# Designing a minibinder against an arginine-rich helical surface

The target is the HigA2-like helix-turn-helix domain-containing protein from Halomonas tianxiuensis, or one domain of it. Helix-turn-helix domains typically bind DNA. The site poses a mixed chemical problem: a helix studded with arginines, greasy side chains between them, and a small acidic patch near the chain's end. A binder has to answer positive charge, hydrophobic surface and negative charge within one compact footprint.

Every structure and every binding effect described here comes from computation; none has been measured.

Target sequence: MENHEYGTTHFQRGTSRPPRSCPDLDVRDLEKRTRLMRIVTRLIAVSDLGCREIARRAGLPAQKISDLLAGRLEHLSLDELRLVYHTIDPEGALNY

Starting binder, 90 residues: PSKEELLEALERAGMSYDLREALRIVEEFKKFMEEAGRPSRNADDFRRAAEEVIRNGGGERAVKRAMKKLIRFVAEAEEFLEAEEEAAAQ

Modelled complex:
């Protein structure tokens, strides 16, 4: 974890302005990760793939898939979410 | 109803596996996208899969395939609304 807790600008929609650091360096990145996690969670729910198989195919530790299903957004990067998305829906129209 | 209200209703229909209602809403929402020059292959894919399930009574696998296409459309529709909001804010 870099110094993003207190040294980085933080933006949140619909709340008072953040006083200081942003754990996510880009509000757009946070929004994209949030949306992609929601999409991927729904896709996993309707897939035939189990959590371990998804992790194996995505090339990620199984803990990452567990974190995703638990909604622990801070444990997954946008690139990791993209890997999972492409694993479960390689023919999807979304270009993440 | 507003585009946001339609999308909320669509997500509720999807969560309840109400493919007839989901199809009705997808067909209505896609017209907004078409008017903006954004025809949706995901909407067409969902229509085809949903109609097959409705007509044939669909097993679990066919329903899951239709739901996958619905999830793709919902994600596309959310991006469409975001793009419209960004354009309006300029």
């Amino acid at each position: 974890m870099e110094n993003h807790e207190y040294g980085t600008t933080h933006f949140q929609r619909g709340t008072s302005r953040p006083p200081r650091s942003c754990p996510d360096l880009d509000v757009r990145d946070l929004e994209k990760r949030t949306r992609l996690m929601r999409i991927v969670t729904r896709l996993i729910a309707v897939s035939d793939l189990g959590c371990r198989e998804i992790a194996r195919r995505a090339g990620l530790p199984a803990q990452k898939i567990s974190d995703l299903l638990a909604g622990r957004l801070e444990h997954l990067s946008l690139d990791e979410l993209r890997l999972v998305y492409h694993t479960i829906d390689p023919e999807g129209a979304l270009n993440y | 109803p507003s585009k946001e209200e339609l999308l909320e209703a669509l997500e509720r229909a999807g969560m309840s596996y109400d493919l007839r209602e989901a199809l009705r809403i997808v067909e209505e929402f896609k017209k907004f996208m078409e008017e903006a020059g954004r025809p949706s292959r995901n909407a067409d894919d969902f229509r085809r899969a949903a109609e097959e399930v409705i007509r044939n009574g669909g097993g679990e696998r066919a329903v899951k395939r239709a739901m996958k296409k619905l999830i793709r459309f919902v994600a596309e529709a959310e991006e469409f609304l975001e793009a419209e909001e960004e354009a309006a804010a300029q």

On the target, R35, R38 and R42 supply the positive charge, I39, L43, V46 and Y85 the greasy surface, and D89 and E91 the negative charge, with Y96 at the chain's end. The starting binder meets them mostly with helix 4. Its E78 and E82 form salt bridges with target R38 and R35, R72 pairs with D89, and I71 and A75 cover hydrophobic ground. From helix 1, E11 reaches R42. This design is the first baseline.

## Step 1: M67->W and E82->W

Both mutations put tryptophan on helix 4 of the binder. M67 only grazes target V46, while E82 holds a salt bridge with target R35.

Computed binding goes down sharply, and the baseline stays. The model no longer settles on a reliable docking arrangement, so there are no new contacts to read. Losing an acid that pairs with an arginine probably hurts, though the two mutations cannot be separated.

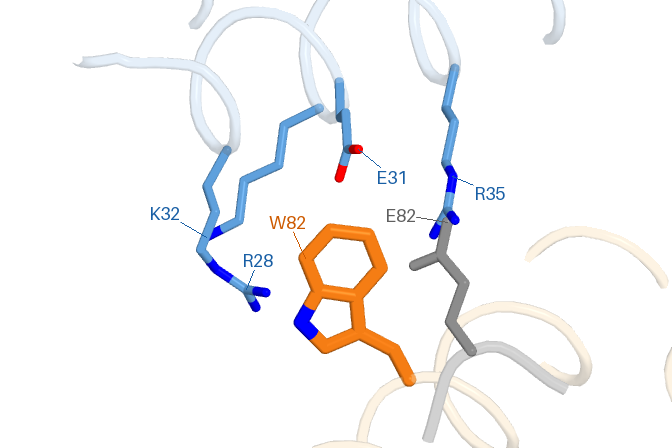
The E82->W mutation near target R35, K32, E31 and R28, with the old side chain gray, the new one orange and the target's residues blue. Here and below, any dashes link polar atoms that lie close in one sampled model; a bond that most other predictions lack is treated as absent in the text.

## Step 2: K68->R

Binder K68, on helix 4, rests against target D89. The mutation keeps the positive charge but changes its shape.

Computed binding hardly moves, and the baseline is kept. R68 makes only light contact with target L43, V46, I88 and D89. Retaining the charge near an aspartate may be why so little changes.

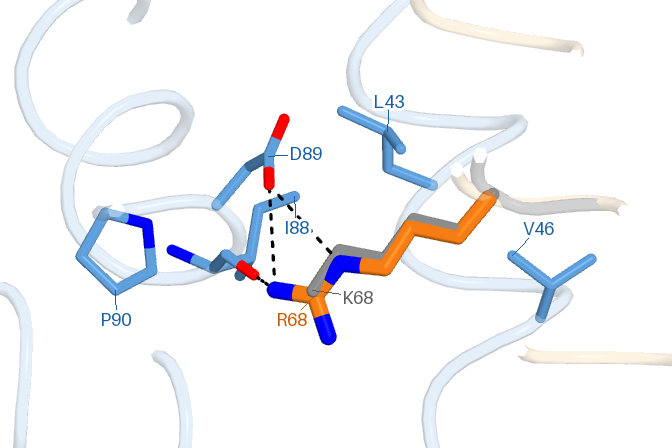
The K68->R mutation beside target L43, V46, I88, D89 and P90.

## Step 3: A75->F

A75 sits mid-helix 4, its small side chain against target I39. Phenylalanine offers far more greasy surface.

Computed binding goes down, so the baseline is unchanged. Yet F75 covers target L36, I39, Y85 and Y96, and the neighboring E78 gains a salt bridge with R35. The contacts improve on paper and do not explain the loss; the ring's bulk may carry a cost they don't show.

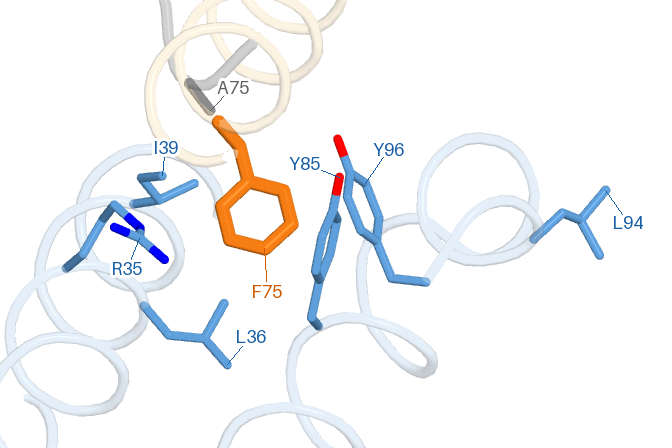
The A75->F mutation among target R35, L36, I39, Y85, L94 and Y96.

## Step 4: N42->L

N42, on helix 3 of the binder, lies at the margin, lightly touching target A93. The mutation trades a polar side chain for a greasy one.

The prediction is weaker binding, and the baseline stands. L42 finds only a faint contact with target L94, while E86 elsewhere picks up a salt bridge with R28. A likely reason is that leucine gains little here, having so little hydrophobic surface to cover.

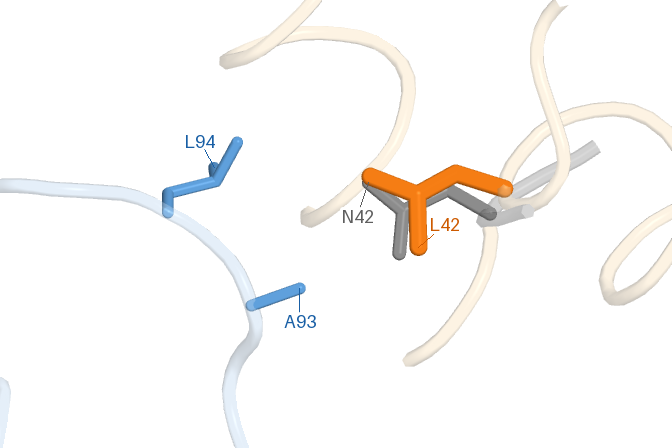
The N42->L mutation near target A93 and L94.

## Step 5: E79->R

E79, on helix 4, hydrogen-bonds to target Y96. The mutation reverses its charge.

Computed binding goes up, and E79->R is carried forward into a new baseline. The R79 side chain hydrogen-bonds to the backbone of Y96 and also lies against that residue. The whole pose shifts: A75 now meets Y96 too, and E78 rests on R35. Arginine's long side chain can make polar and packing contacts at once, which may help, but the shift clouds the credit.

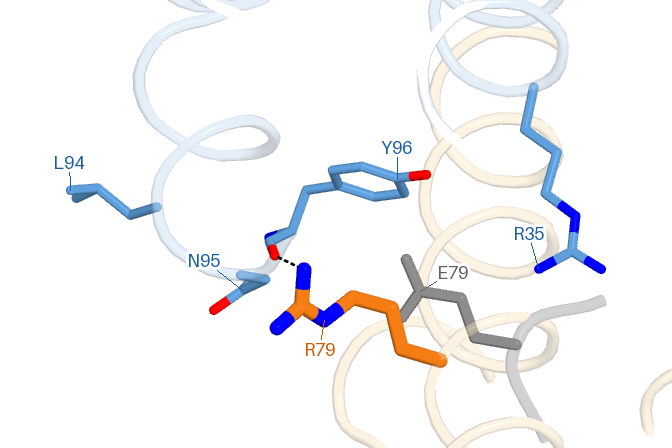
The E79->R mutation beside target R35, L94, N95 and Y96.

## Step 6: L7->M and A75->F

L7, on helix 1, has no lasting contact with the target. A75 now touches target I39 and Y96. Here phenylalanine returns at position 75, this time beside R79.

Computed binding goes down by a wide margin, and the baseline holds. M7 still reaches nothing. F75 spreads over R35, L36, I39, Y85 and Y96, and its own backbone hydrogen-bonds to Y96, while E78 loses its contact with R35. As in step 3, more contact at position 75 comes with a worse prediction, perhaps again because of bulk.

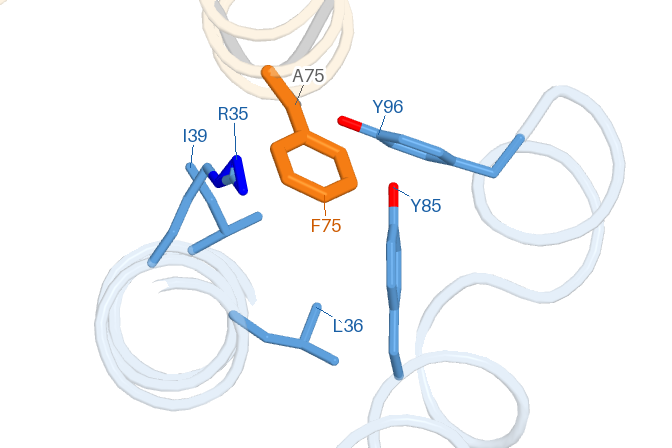
The A75->F mutation, the old binder laid onto the new pose, with target R35, L36, I39, Y85 and Y96.

## Step 7: A75->F

This is the same phenylalanine without the change at L7. A75 again starts against target I39 and Y96.

Computed binding again falls far, leaving the baseline in place. F75 touches R35, I39 and Y96, but K68 loses a salt bridge with target D89. That lost charge pair may contribute. The change at L7 is evidently not needed for the drop seen in step 6.

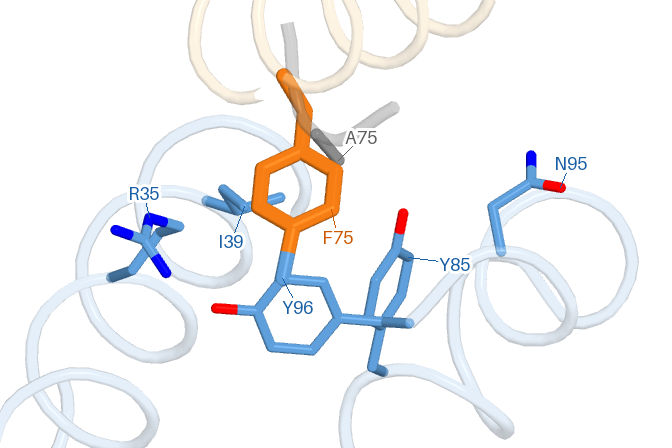
The A75->F mutation with target R35, I39, Y85, N95 and Y96.

## Step 8: L7->M, G14->L and A75->F

This repeats the pair from step 6 and adds G14->L near the end of helix 1. Neither L7 nor G14 has a steady contact with the target; A75 touches I39 and Y96.

Computed binding goes up, and all three mutations join the baseline. The pose shifts. L14 now covers target R42, M7 reaches R35, and F75 meets L36 and Y85. E11 gains a salt bridge with R35, while E78 and E82 lose theirs with R38 and R35. Only G14->L separates this variant from the one in step 6, so leucine here turns a poor combination into a good one, probably by giving helix 1 a greasy contact that glycine cannot make.

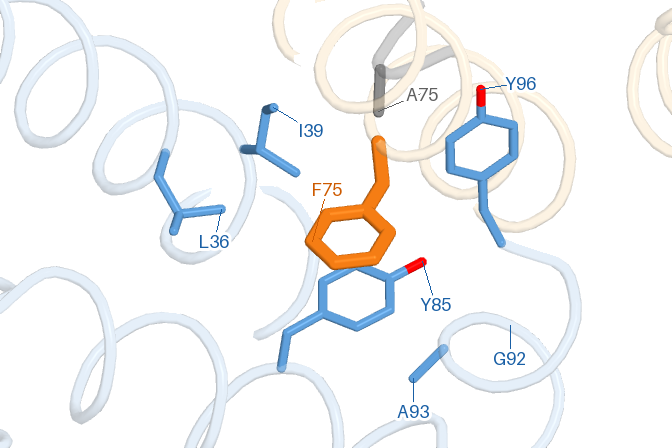
The A75->F mutation in this variant, with target L36, I39, Y85, G92, A93 and Y96.

## Step 9: M7->W and M15->E

Both mutations are on helix 1. M7 lies against target R35. M15 rests on target R38 and R42, and its own backbone hydrogen-bonds to R42.

Computed binding goes down, and the baseline remains. W7 reaches R35 and I39, and E15 forms a salt bridge with R38, but M15's contacts with R42 disappear and E11 loses its salt bridge with R35. The new charge pair probably does not repay those losses. The two mutations are not separated.

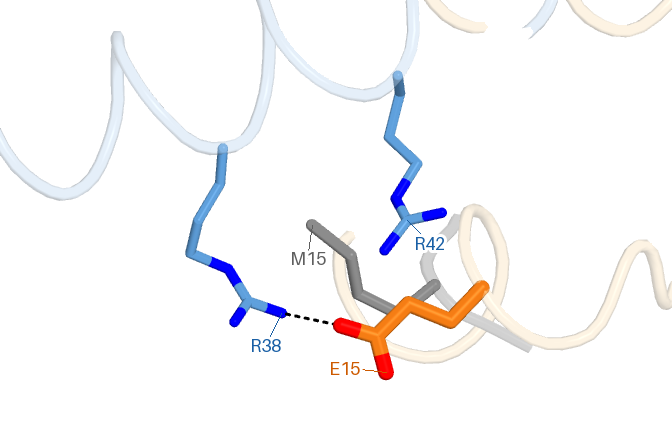
The M15->E mutation beside target R38 and R42.

## Step 10: K68->R

The swap from step 2 is tried on the new baseline, where K68 has no steady contact with the target.

This time computed binding goes down, and the baseline is retained. R68 merely brushes target V46. With the charge unchanged and so little contact before or after, the interface does not explain the result.

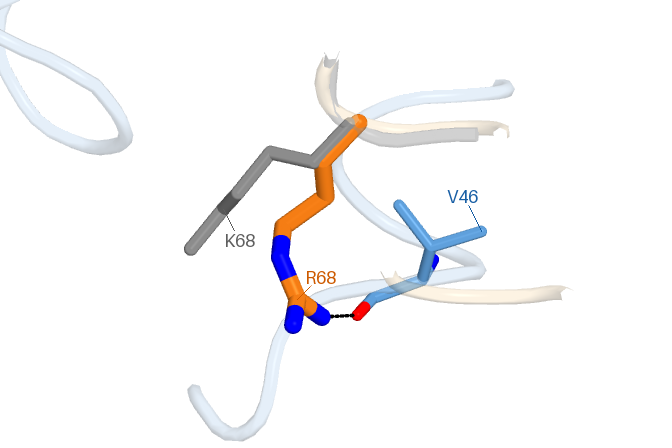
The K68->R mutation near target V46.

## Step 11: L14->G, R38->E and I71->K

L14 covers target R42. The binder's own R38, in a loop, touches nothing steadily. I71, on helix 4, rests on target R42 and L43.

Computed binding drops steeply, and the baseline survives intact. No dependable pose emerges, so new contacts cannot be described. Lysine at position 71 would bring positive charge toward R42 and give up greasy surface, a plausible part of the problem, but the three mutations remain entangled.

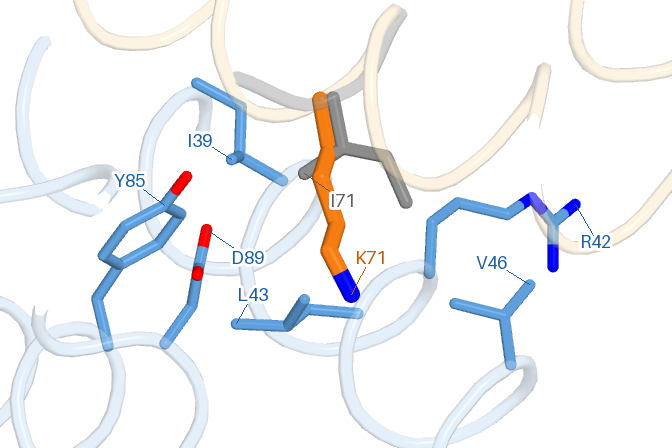
The I71->K mutation, laid onto the earlier design's pose, with target I39, R42, L43, V46, Y85 and D89.

## Step 12: I71->Y, L81->K and A83->E

All three are on helix 4. I71 again covers target R42 and L43, L81 skims R35, and A83 has no steady contact.

The computed result is much weaker binding, so the baseline does not change. Again the model finds no trustworthy arrangement. Lysine at position 81 would set like charge near R35, which may count against it, though no single mutation can be blamed.

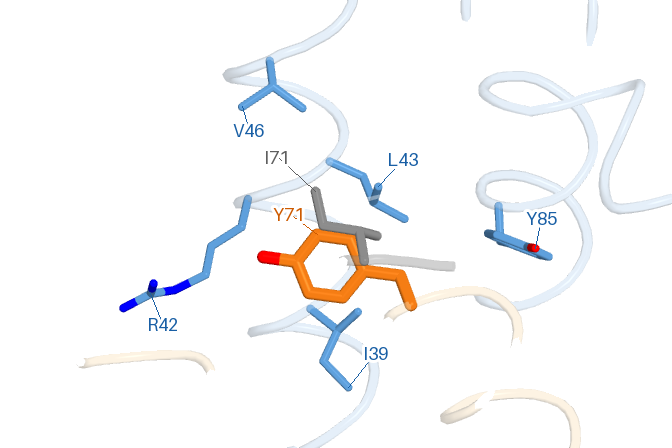
The I71->Y mutation near target I39, R42, L43, V46 and Y85.

## Step 13: R79->V

R79 lies against target Y96 but also sits close to target R82, which has the same charge. Valine removes both the charge and the length.

Computed binding stays about level, and the baseline is kept. V79 still touches Y96. The pose shifts, and E11 exchanges its salt bridges with target R35 and R38 for one with R42. Relief from like charge may offset what the arginine contributed.

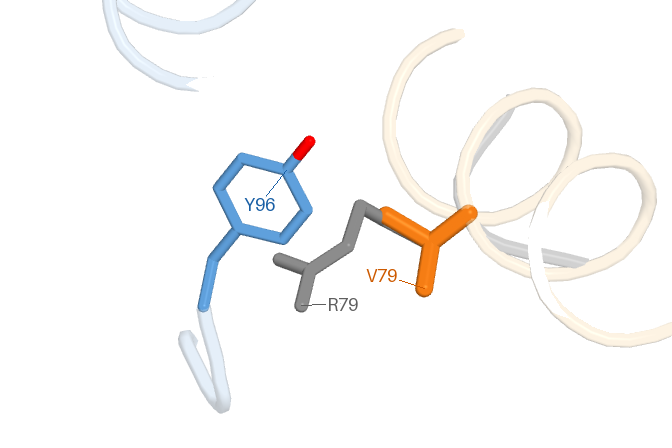
The R79->V mutation, the old binder laid onto the new pose, with target Y96.

## Step 14: F75->L and E78->I

Both positions are on helix 4. F75 covers target L36 and Y85; E78 touches R35 and forms a salt bridge with it.

Computed binding goes up, and both mutations enter the baseline. L75 meets I39, Y85 and Y96, while I78 keeps its contact with R35 without the charge pair. Y17 gains a hydrogen bond to target R42 and a contact with V46, though M7 loses R35. Leucine may keep the greasy contact at lower bulk, but the two mutations arrive together and share the credit.

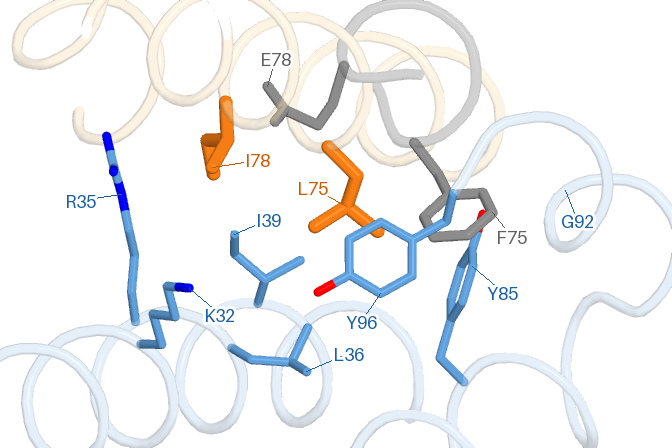
The F75->L and E78->I mutations among target K32, R35, L36, I39, Y85, G92 and Y96.

## Step 15: K3->F, K68->R and L75->F

K3, on helix 1, has no steady contact. K68 now holds a salt bridge with target D89, and L75 covers I39, Y85 and Y96.

Computed binding goes down, and the baseline stays put. F3 still reaches nothing. The R68 side chain turns to V46, hydrogen-bonding to its backbone, and the pairing with D89 is gone. F75 adds L36 to its contacts. The lost salt bridge is a reasonable suspect, but not an isolated one.

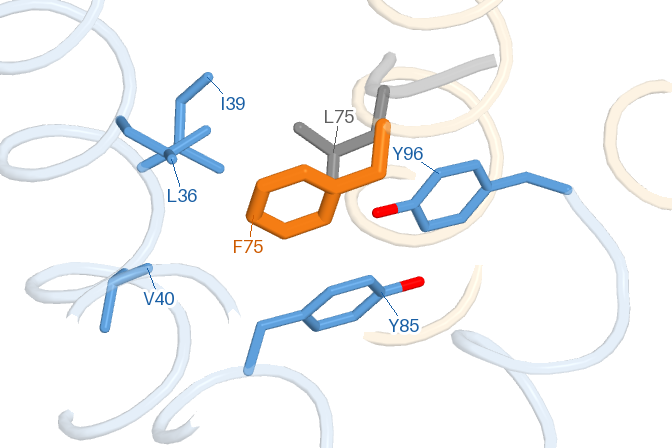
The L75->F mutation with target L36, I39, V40, Y85 and Y96.

## Step 16: R79->E

The R79 side chain hydrogen-bonds to the backbone of target N95 and Y96 and lies against Y96. The mutation restores the residue the starting design had here.

Computed binding is essentially unchanged, and the baseline is kept. E79 makes only slight contact with N95 and Y96. As with valine in step 13, escaping the like charge of target R82 may balance the lost contacts.

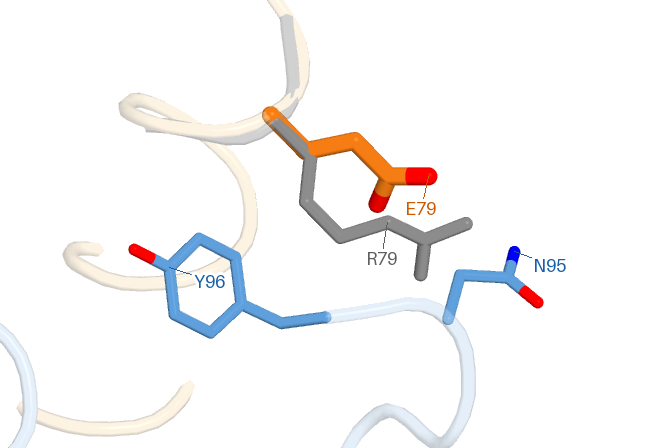
The R79->E mutation beside target N95 and Y96.

## Step 17: L14->I, K68->T and R72->Q

L14 covers target R42. K68 pairs with D89, and R72 forms salt bridges with D89 and E91 while resting on G92.

Computed binding collapses, and the baseline is untouched. No reliable pose remains. Two positive charges facing the target's acidic patch are removed together, which probably matters, although L14->I is mixed in.

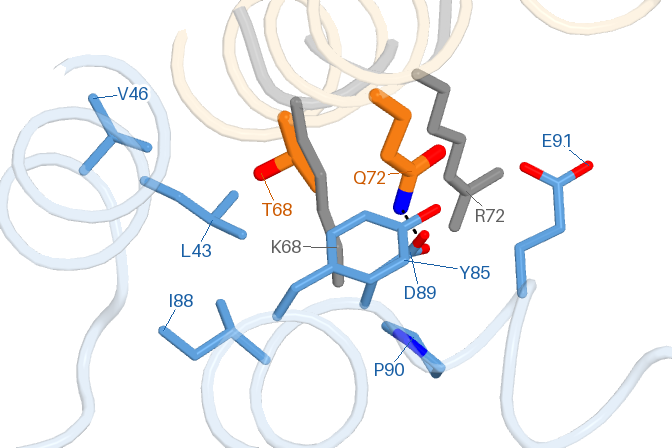
The R72->Q and K68->T mutations near target L43, V46, Y85, I88, D89, P90 and E91.

## Step 18: K3->F

K3 has no steady contact with the target, and here the mutation is made alone.

Computed binding goes down heavily, and the baseline stands. F3 makes no steady contact either. Elsewhere, I71 gains Y85 and M15 loses I39. These small changes do not account for so large a drop.

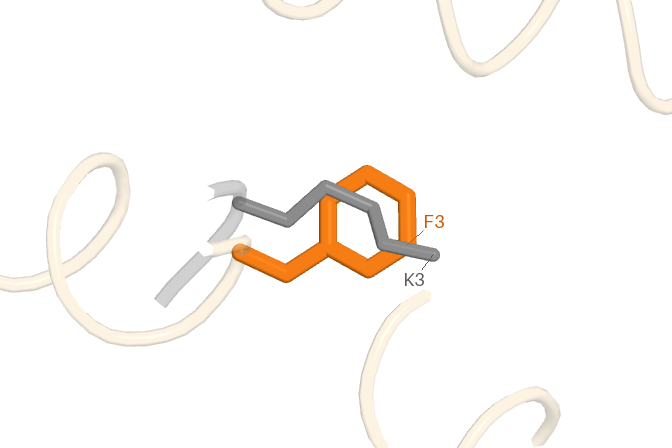
The K3->F mutation, the old binder laid onto the new pose, with no target residue close enough to be drawn.

## The best design

The best design overall is the baseline set in step 14. It differs from the start by L7->M, G14->L, A75->L, E78->I and E79->R, and its computed binding is far better than the starting design's.

Final binder: PSKEELMEALERALMSYDLREALRIVEEFKKFMEEAGRPSRNADDFRRAAEEVIRNGGGERAVKRAMKKLIRFVLEAIRFLEAEEEAAAQ

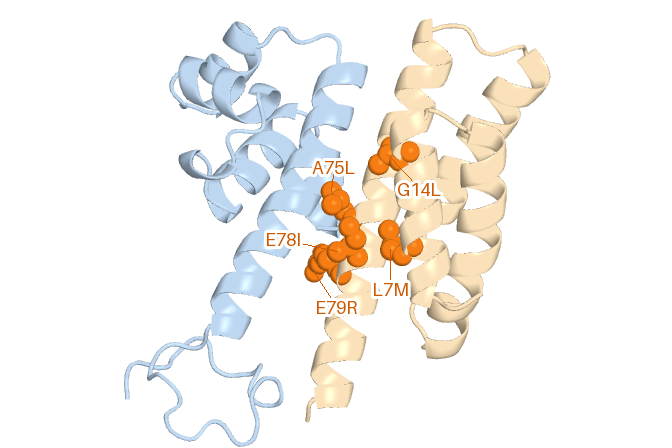
The whole final complex, target pale blue and binder pale orange, with the side chains that differ from the start as orange spheres.

## What this target wants from a binder

The predictions favor a helix 4 that is greasy in the middle and positive toward the acidic patch. Positions 71 and 75 carry the hydrophobic contact. Isoleucine suits 71, where lysine and tyrosine appear only in failing groups. Leucine is the best choice seen at 75; phenylalanine does poorly there except in the company of G14->L, and touching more residues does not rescue it. Isoleucine at 78 works alongside L75, though its own share is unknown.

K68 and R72 answer target D89 and E91, so positive side chains belong there. Arginine at 68 ranges from neutral to worse, making lysine the safer choice. Position 79 is forgiving: arginine helps early on, but valine and glutamate later match it.

Helix 1 should address the target's arginines. E11 supplies the negative charge for R35, and L14 covers R42, with the clearest individual support of any mutation here. M15 and Y17 add contacts with R42; glutamate at 15 is disfavored, if only in a pair.

The predictions advise against extra positive charge near the arginines, loss of positive charge at the acidic patch, and greasy residues where there is little to cover, as at 42. Position 3 is a caution: phenylalanine there is strongly disfavored without touching the target, so contacts alone do not tell the whole story.